The surface covered by this binder was a largely hydrophobic patch of helices and loops, with exposed backbone along one side and a lysine on the other. It belongs to a DUF2505 domain-containing protein from Actinomycetota.

Target sequence: MTLDVHQNFPGSVDQVRAMLTDPDYARNRAEQTGSISCEVTVTAGTGGATEVTIKRVLPANLPSFASSLVGPNLEVNEQQTWAPAAGGACTAQFEVTFSGPLGASGVITLSGAGDQTTAHTTATIKSTVPFVGGKLEKMAQEQLIKYLAKDEELGRDWLSR

The starting design was a helical minibinder of 67 residues: EPLLLALLRLAASGASSREVYETAAEVIEEIEEREEEEEDEDDEDEEEFEEMISSVMEILLRYARNQ

Computed backbone of the complex, before any changes:
């Protein structure tokens, strides 16, 4: 399953990169998209890169006894590697893993002029679960589209402060 | 919902993962067929079907994690 999404932000590429690598922004986004807890780590990578790690626990949509039958709430682990700011377009590679055989990986490209930036996200979503893997991938795609739309809303608010 | 409960019980029963995944596929198809058969569609009915599918997917992901 593939994903291709564009987001528009009021700010320069450098401003949008700074926002997306800000641990306070990442924490706010996790909370506003419904995570019951999160852990964000931002560190320097090799060659001036920036590494962002986001670990989230999702709320349950099951009866409480389900945890004894199928285990605890789902966790989402995200790793992003942002290229150094290079005056203009900027890219990041990312991987997202769920508890279970479902994940996504792809590239975010920031581009634009002046005070306007477009973020272009392309990703591959894969599950190896037999019989229903395609349904899992489609649902993950729909959820990721909603997540990126909310991210755009939150980012626009952040940049207007 | 009886379909969700049946899937949960099967997942906990020691059944093979193949049987669990095949049953989940059948449950999803049954839910989708119910949605198609209802001619009186409104926003609340659509949300209920989406929530049922989301719950099946959550069961599957939690189950698959332990396999």

Binder helix 1 lay against target F65, A66, L69 and V70, while helix 2 met target V129, P130, F131 and K135. Helix 3 reached target L62, L74, L102 and L136 and the neighboring loops. All structures and binding effects described here were computed, not measured.

## Design 1: R62L

In the R62L mutant, predicted binding was greatly diminished. Binder R62, on helix 3, had rested against target L62, V70 and L74 and hydrogen-bonded to the backbone of G71 and P72. A leucine side chain cannot make those bonds, which may have mattered in this starting context. No reliable pose emerged.

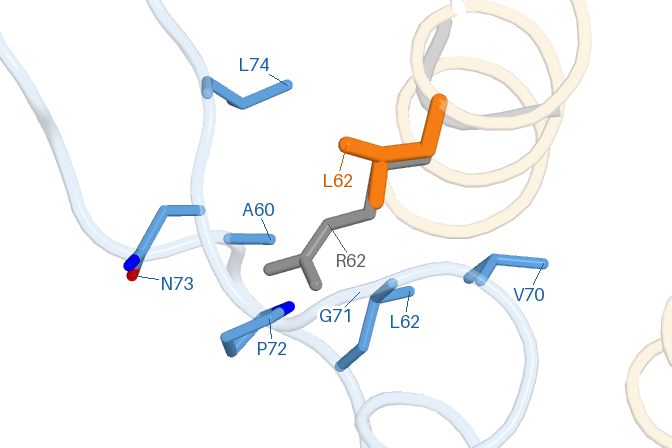
R62L near target L62, V70, G71, P72 and L74, with the old side chain gray, the new one orange and target residues blue. In every panel, a dashed line is a polar contact in that particular model; only those that persist from model to model count as bonds in the text.

## Design 2: A11F

A11F made predicted binding much weaker than that of the start. Binder A11, on helix 1, had only grazed target V70. The variant could not be placed with confidence, perhaps because there was no room for an aromatic ring.

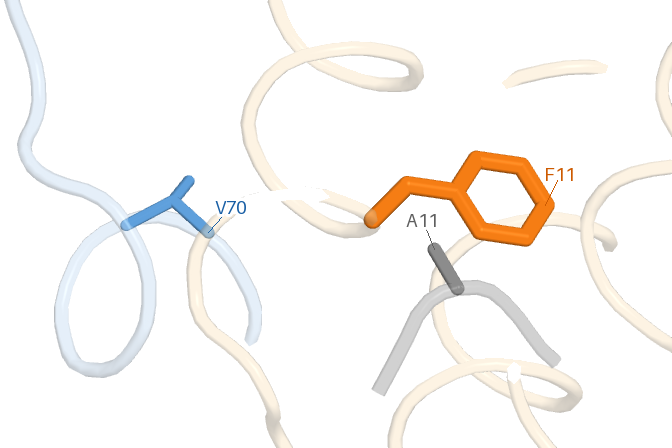
A11F beside target V70.

## Design 3: I28M

Comparing I28M with the starting design gave the start a large predicted advantage. Binder I28, on helix 2, had leaned on target K135. Methionine is also hydrophobic but longer and more flexible, so shape may have mattered, though there was no dependable pose to check.

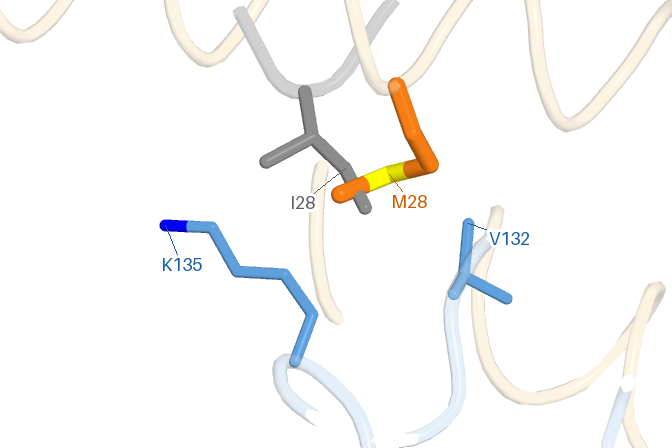
I28M with target V132 and K135.

## Design 4: A64G

With A64G, the binder was expected to bind far worse than the start. The methyl group of binder A64 had touched target P101. Glycine removes that group and tends to loosen helices, and either effect could explain why the variant found no convincing fit.

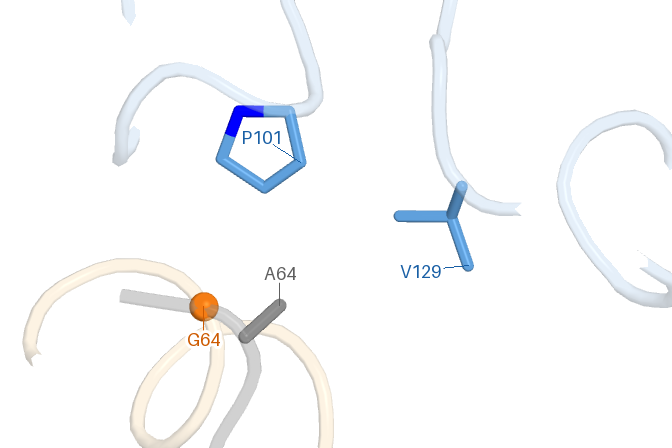
A64G near target P101 and V129.

## Design 5: Y21M/R62Q

The Y21M/R62Q mutant had sharply diminished predicted binding relative to the start. Binder Y21 had covered target V129 and P130, while binder R62 had bonded to the target backbone at G71 and P72. Losing the ring, the arginine or both could be responsible, and the new pose was uncertain.

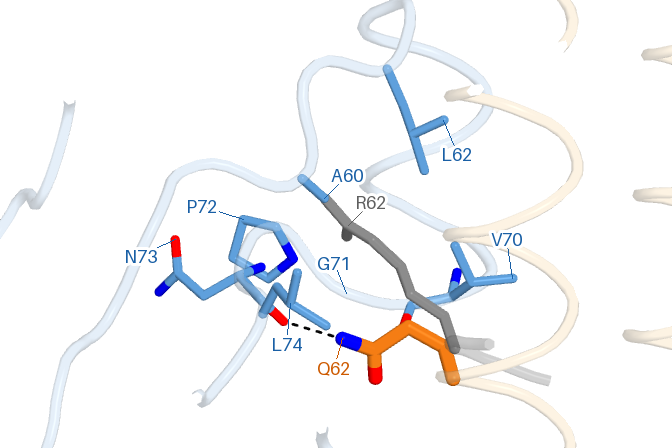
R62Q among target L62, V70, G71, P72 and L74.

## Design 6: S55N

S55N left modelled binding far weaker than at the start, with no trustworthy pose. Binder S55, on helix 3, had hydrogen-bonded to both the side chain and backbone of target N61. Asparagine can form hydrogen bonds too, but its extra length probably suited this spacing poorly.

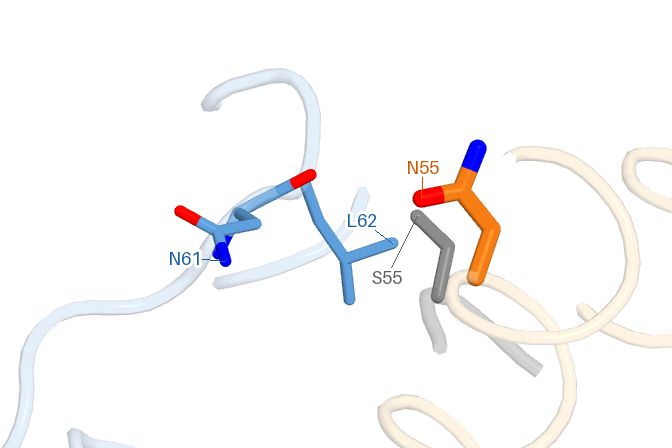
S55N next to target N61 and L62.

## Design 7: A25M/E32D

Between A25M/E32D and the start, the prediction heavily favored the start. On helix 2, binder A25 had brushed target F131 and V132, and binder E32 had formed a salt bridge with target K135. Methionine may have crowded the site, or the shorter aspartate may have missed the lysine; the complex was too uncertain to tell.

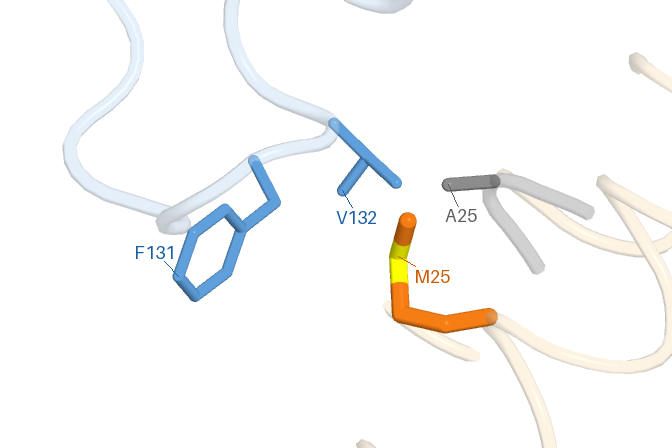
A25M facing target F131 and V132.

## Design 8: L61D

Given L61D, the binder was predicted to bind much worse than the start. Binder L61, on helix 3, had nestled among target L74, L102 and L136. Burying a charge among leucines is costly, which likely explains the lack of a credible pose.

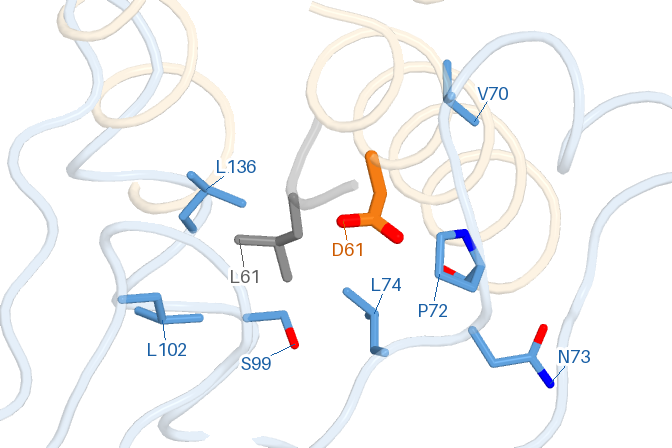
L61D laid onto the earlier design's pose, amid target L74, L102 and L136.

## Design 9: R65T

In the R65T mutant, predicted binding was diminished relative to the start. Binder R65, near the end of helix 3, had touched target P72 and hydrogen-bonded to the backbone of P72 and N73. Threonine instead touched target S99 and bonded to its backbone, while binder R62 lost contact with target L62. The new bond apparently did not make up for arginine's reach.

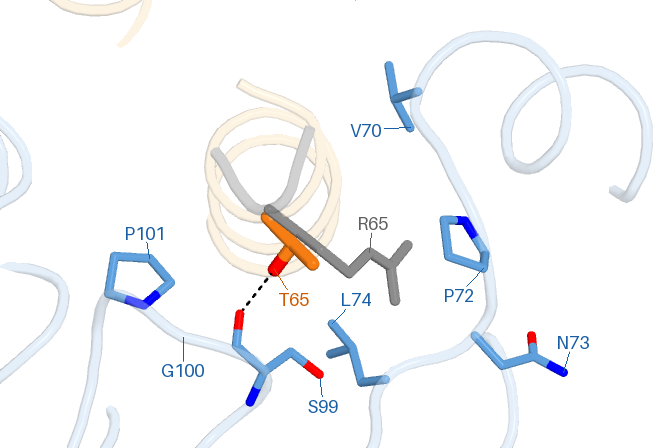
R65T with target P72, N73 and S99.

## Design 10: M57L

M57L made computed binding much weaker, so the start remained the best design so far. Binder M57, on helix 3, had fitted against target K135, L136 and M139. Branched leucine may not follow that contour as flexible methionine did, although no clear pose showed this.

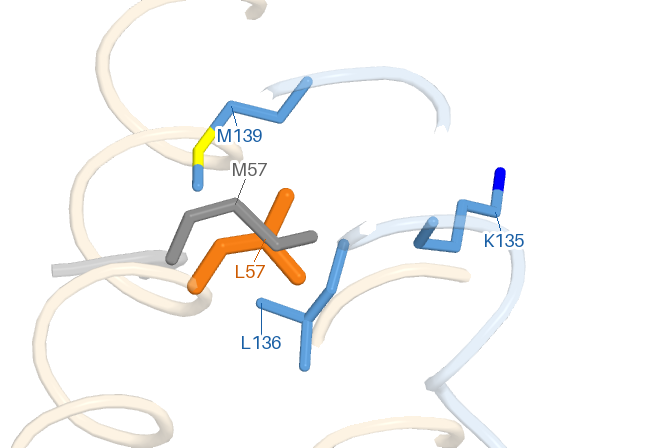
M57L against target K135, L136 and M139.

## Design 11: E22R/I59L

Set against the start, E22R/I59L held the predicted advantage, and both edits were carried forward. On helix 2, binder R22 lay against target F131, as the glutamate had. On helix 3, binder L59 kept the isoleucine's contact with target L62, which binder L4 now also reached. Arginine can interact favorably with an aromatic ring, and leucine may have eased the packing, but neither edit was tested alone.

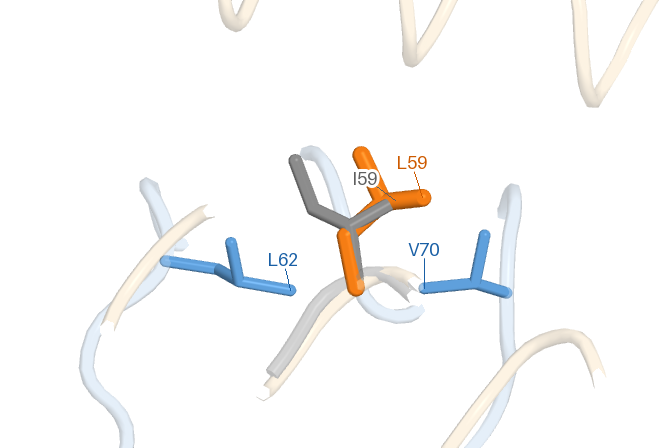
I59L beside target L62 and V70.

## Design 12: R62L

With R62L added to E22R/I59L, the binder was expected to bind about equally well, and the edit was not kept. Leucine still touched target V70 and L74, but gave up target L62 and the hydrogen bonds to S67, G71 and P72. Binder L59 gained target V70, while binder L4 lost target L62 and binder E58 lost its packing with target A60 and N61. The edit cost far less than in design 1, perhaps because the new background offered compensating contacts.

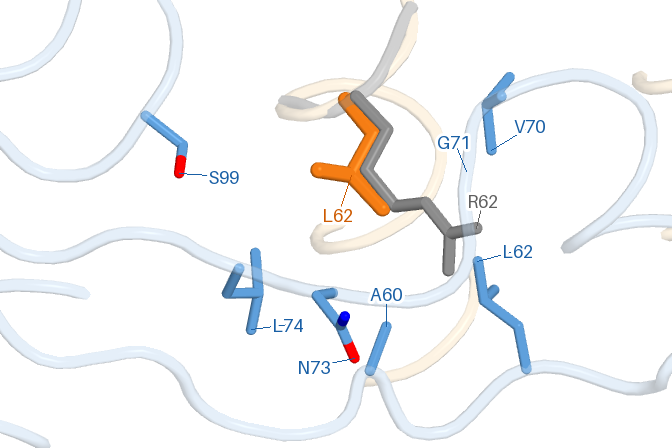
R62L near target L62, V70 and L74.

## Design 13: A11F

In the A11F mutant, predicted binding fell far below that of the best design so far. Binder A11 had no consistent target contact in this background, yet phenylalanine again left the placement unresolved. The contacts did not explain this, though both attempts suggested a position with little room.

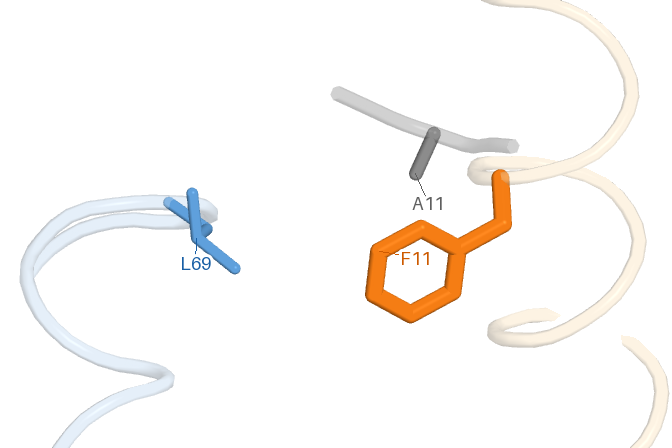
A11F laid onto the earlier design's pose, near target L69.

## Design 14: I28V/M57L

I28V/M57L made predicted binding much weaker than that of the best design so far, and no firm pose emerged. Binder I28 and M57 had both flanked target K135, with the methionine also meeting target L136 and M139. M57L had fared badly alone on the starting design and may have been enough here; valine's effect was not isolated.

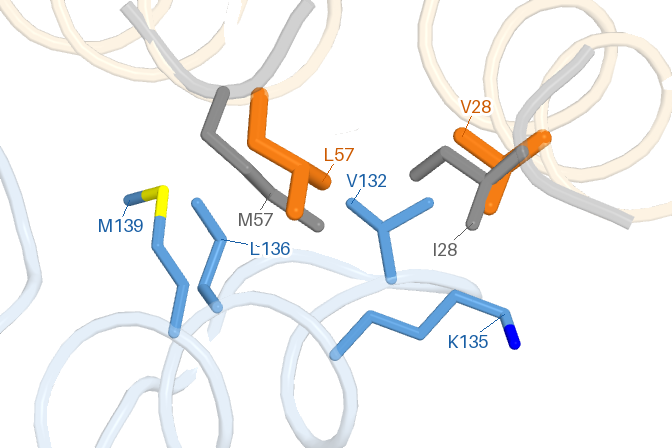
I28V and M57L around target V132, K135, L136 and M139.

## Design 15: A25D

Against the best design so far, A25D came out ahead in predicted binding and joined E22R/I59L. Binder A25 had rested on target F131, whereas aspartate touched target V132 and formed a salt bridge with K135. Binder E29 also replaced binder E32 as a partner of that lysine. A short acidic side chain seemed well placed to meet the positive charge beside the hydrophobic patch.

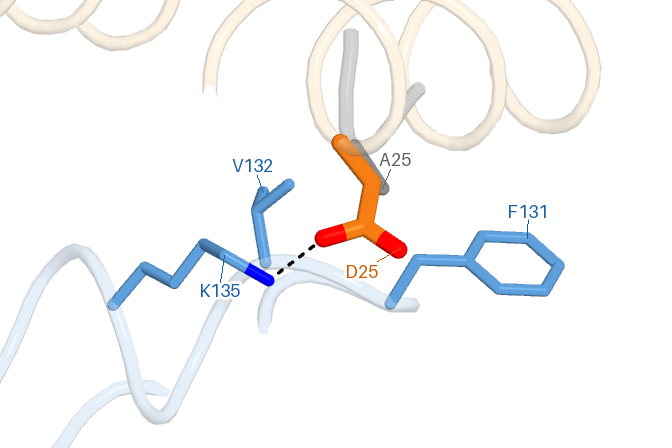
A25D with target F131, V132 and K135.

## Design 16: E58K

Once E58K was made, the binder was predicted to bind far worse than the best design so far. Binder E58, on helix 3, had lain against target A60, L62 and L74 and hydrogen-bonded to the backbone of N61. Lysine's charged amine cannot accept a hydrogen bond as glutamate can, a plausible reason why no reliable complex appeared.

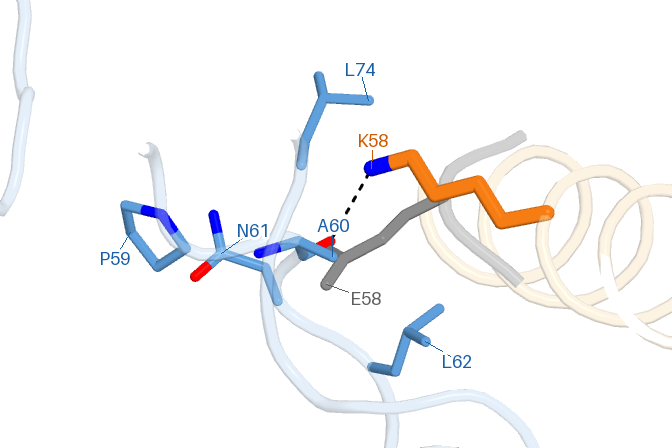
E58K beside target A60, N61, L62 and L74.

## Design 17: L60I

In the L60I mutant, predicted binding was enhanced over E22R/A25D/I59L, and the edit was kept. This helix 3 position touched target V132 both before and after, so the contacts did not explain the gain. Isoleucine's different branching may simply have fitted better.

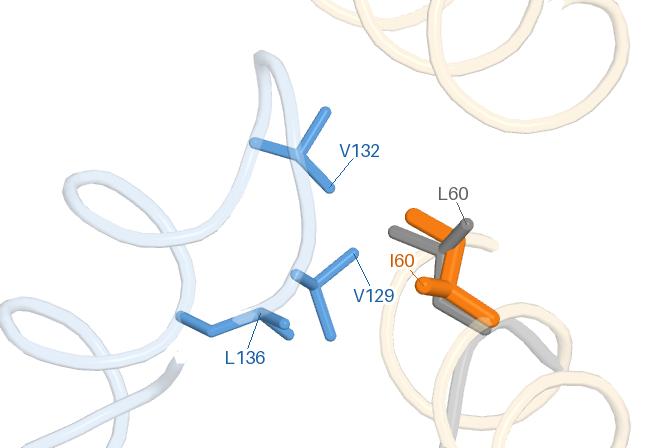
L60I near target V129, V132 and L136.

## What this target wants

The best design overall was E22R/A25D/I59L/L60I, predicted to bind far better than the start and with a confidently modelled interface.

Final sequence: EPLLLALLRLAASGASSREVYRTADEVIEEIEEREEEEEDEDDEDEEEFEEMISSVMELILRYARNQ

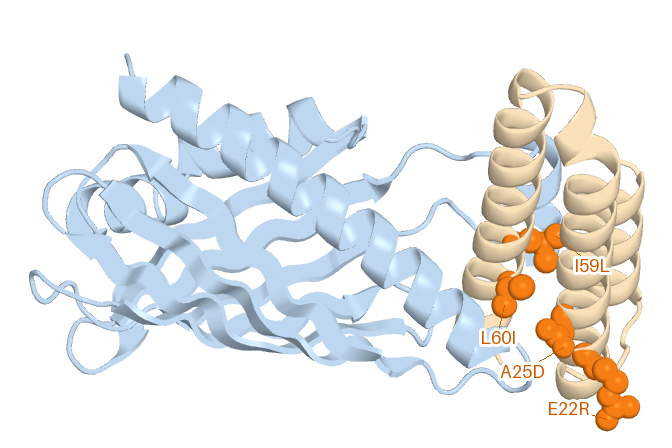
The whole final complex, with the target pale blue, the binder pale orange and the side chains changed by E22R/A25D/I59L/L60I as orange spheres.

The predictions favored a closely fitted hydrophobic face on helix 3: binder M57 against target L136 and M139, L61 among the target's leucines, I60 on target V132 and A64 on target P101. Binder L59 on target L62 and R22 on target F131 were favored as a pair. The leucines of helix 1 and the ring of binder Y21 extended the covered surface, though none was tested alone.

Around that face, the predictions favored polar side chains that reached the target's loop backbone: binder S55 and E58 at target N61, and binder R65 at target P72 and N73. Binder R62 played a similar part, although leucine did about as well once E22R/I59L was present. Target K135 was best met by binder I28 packed alongside it and acidic side chains close by, particularly binder D25.

The edits to avoid, by these predictions, were an aromatic ring at binder position 11, an acid at 61, a reversed charge at 58, glycine at 64 and a short threonine at 65. Even the mild-looking I28M, S55N and M57L were strongly disfavored, which suggested that this surface selects for side-chain shape as well as chemistry.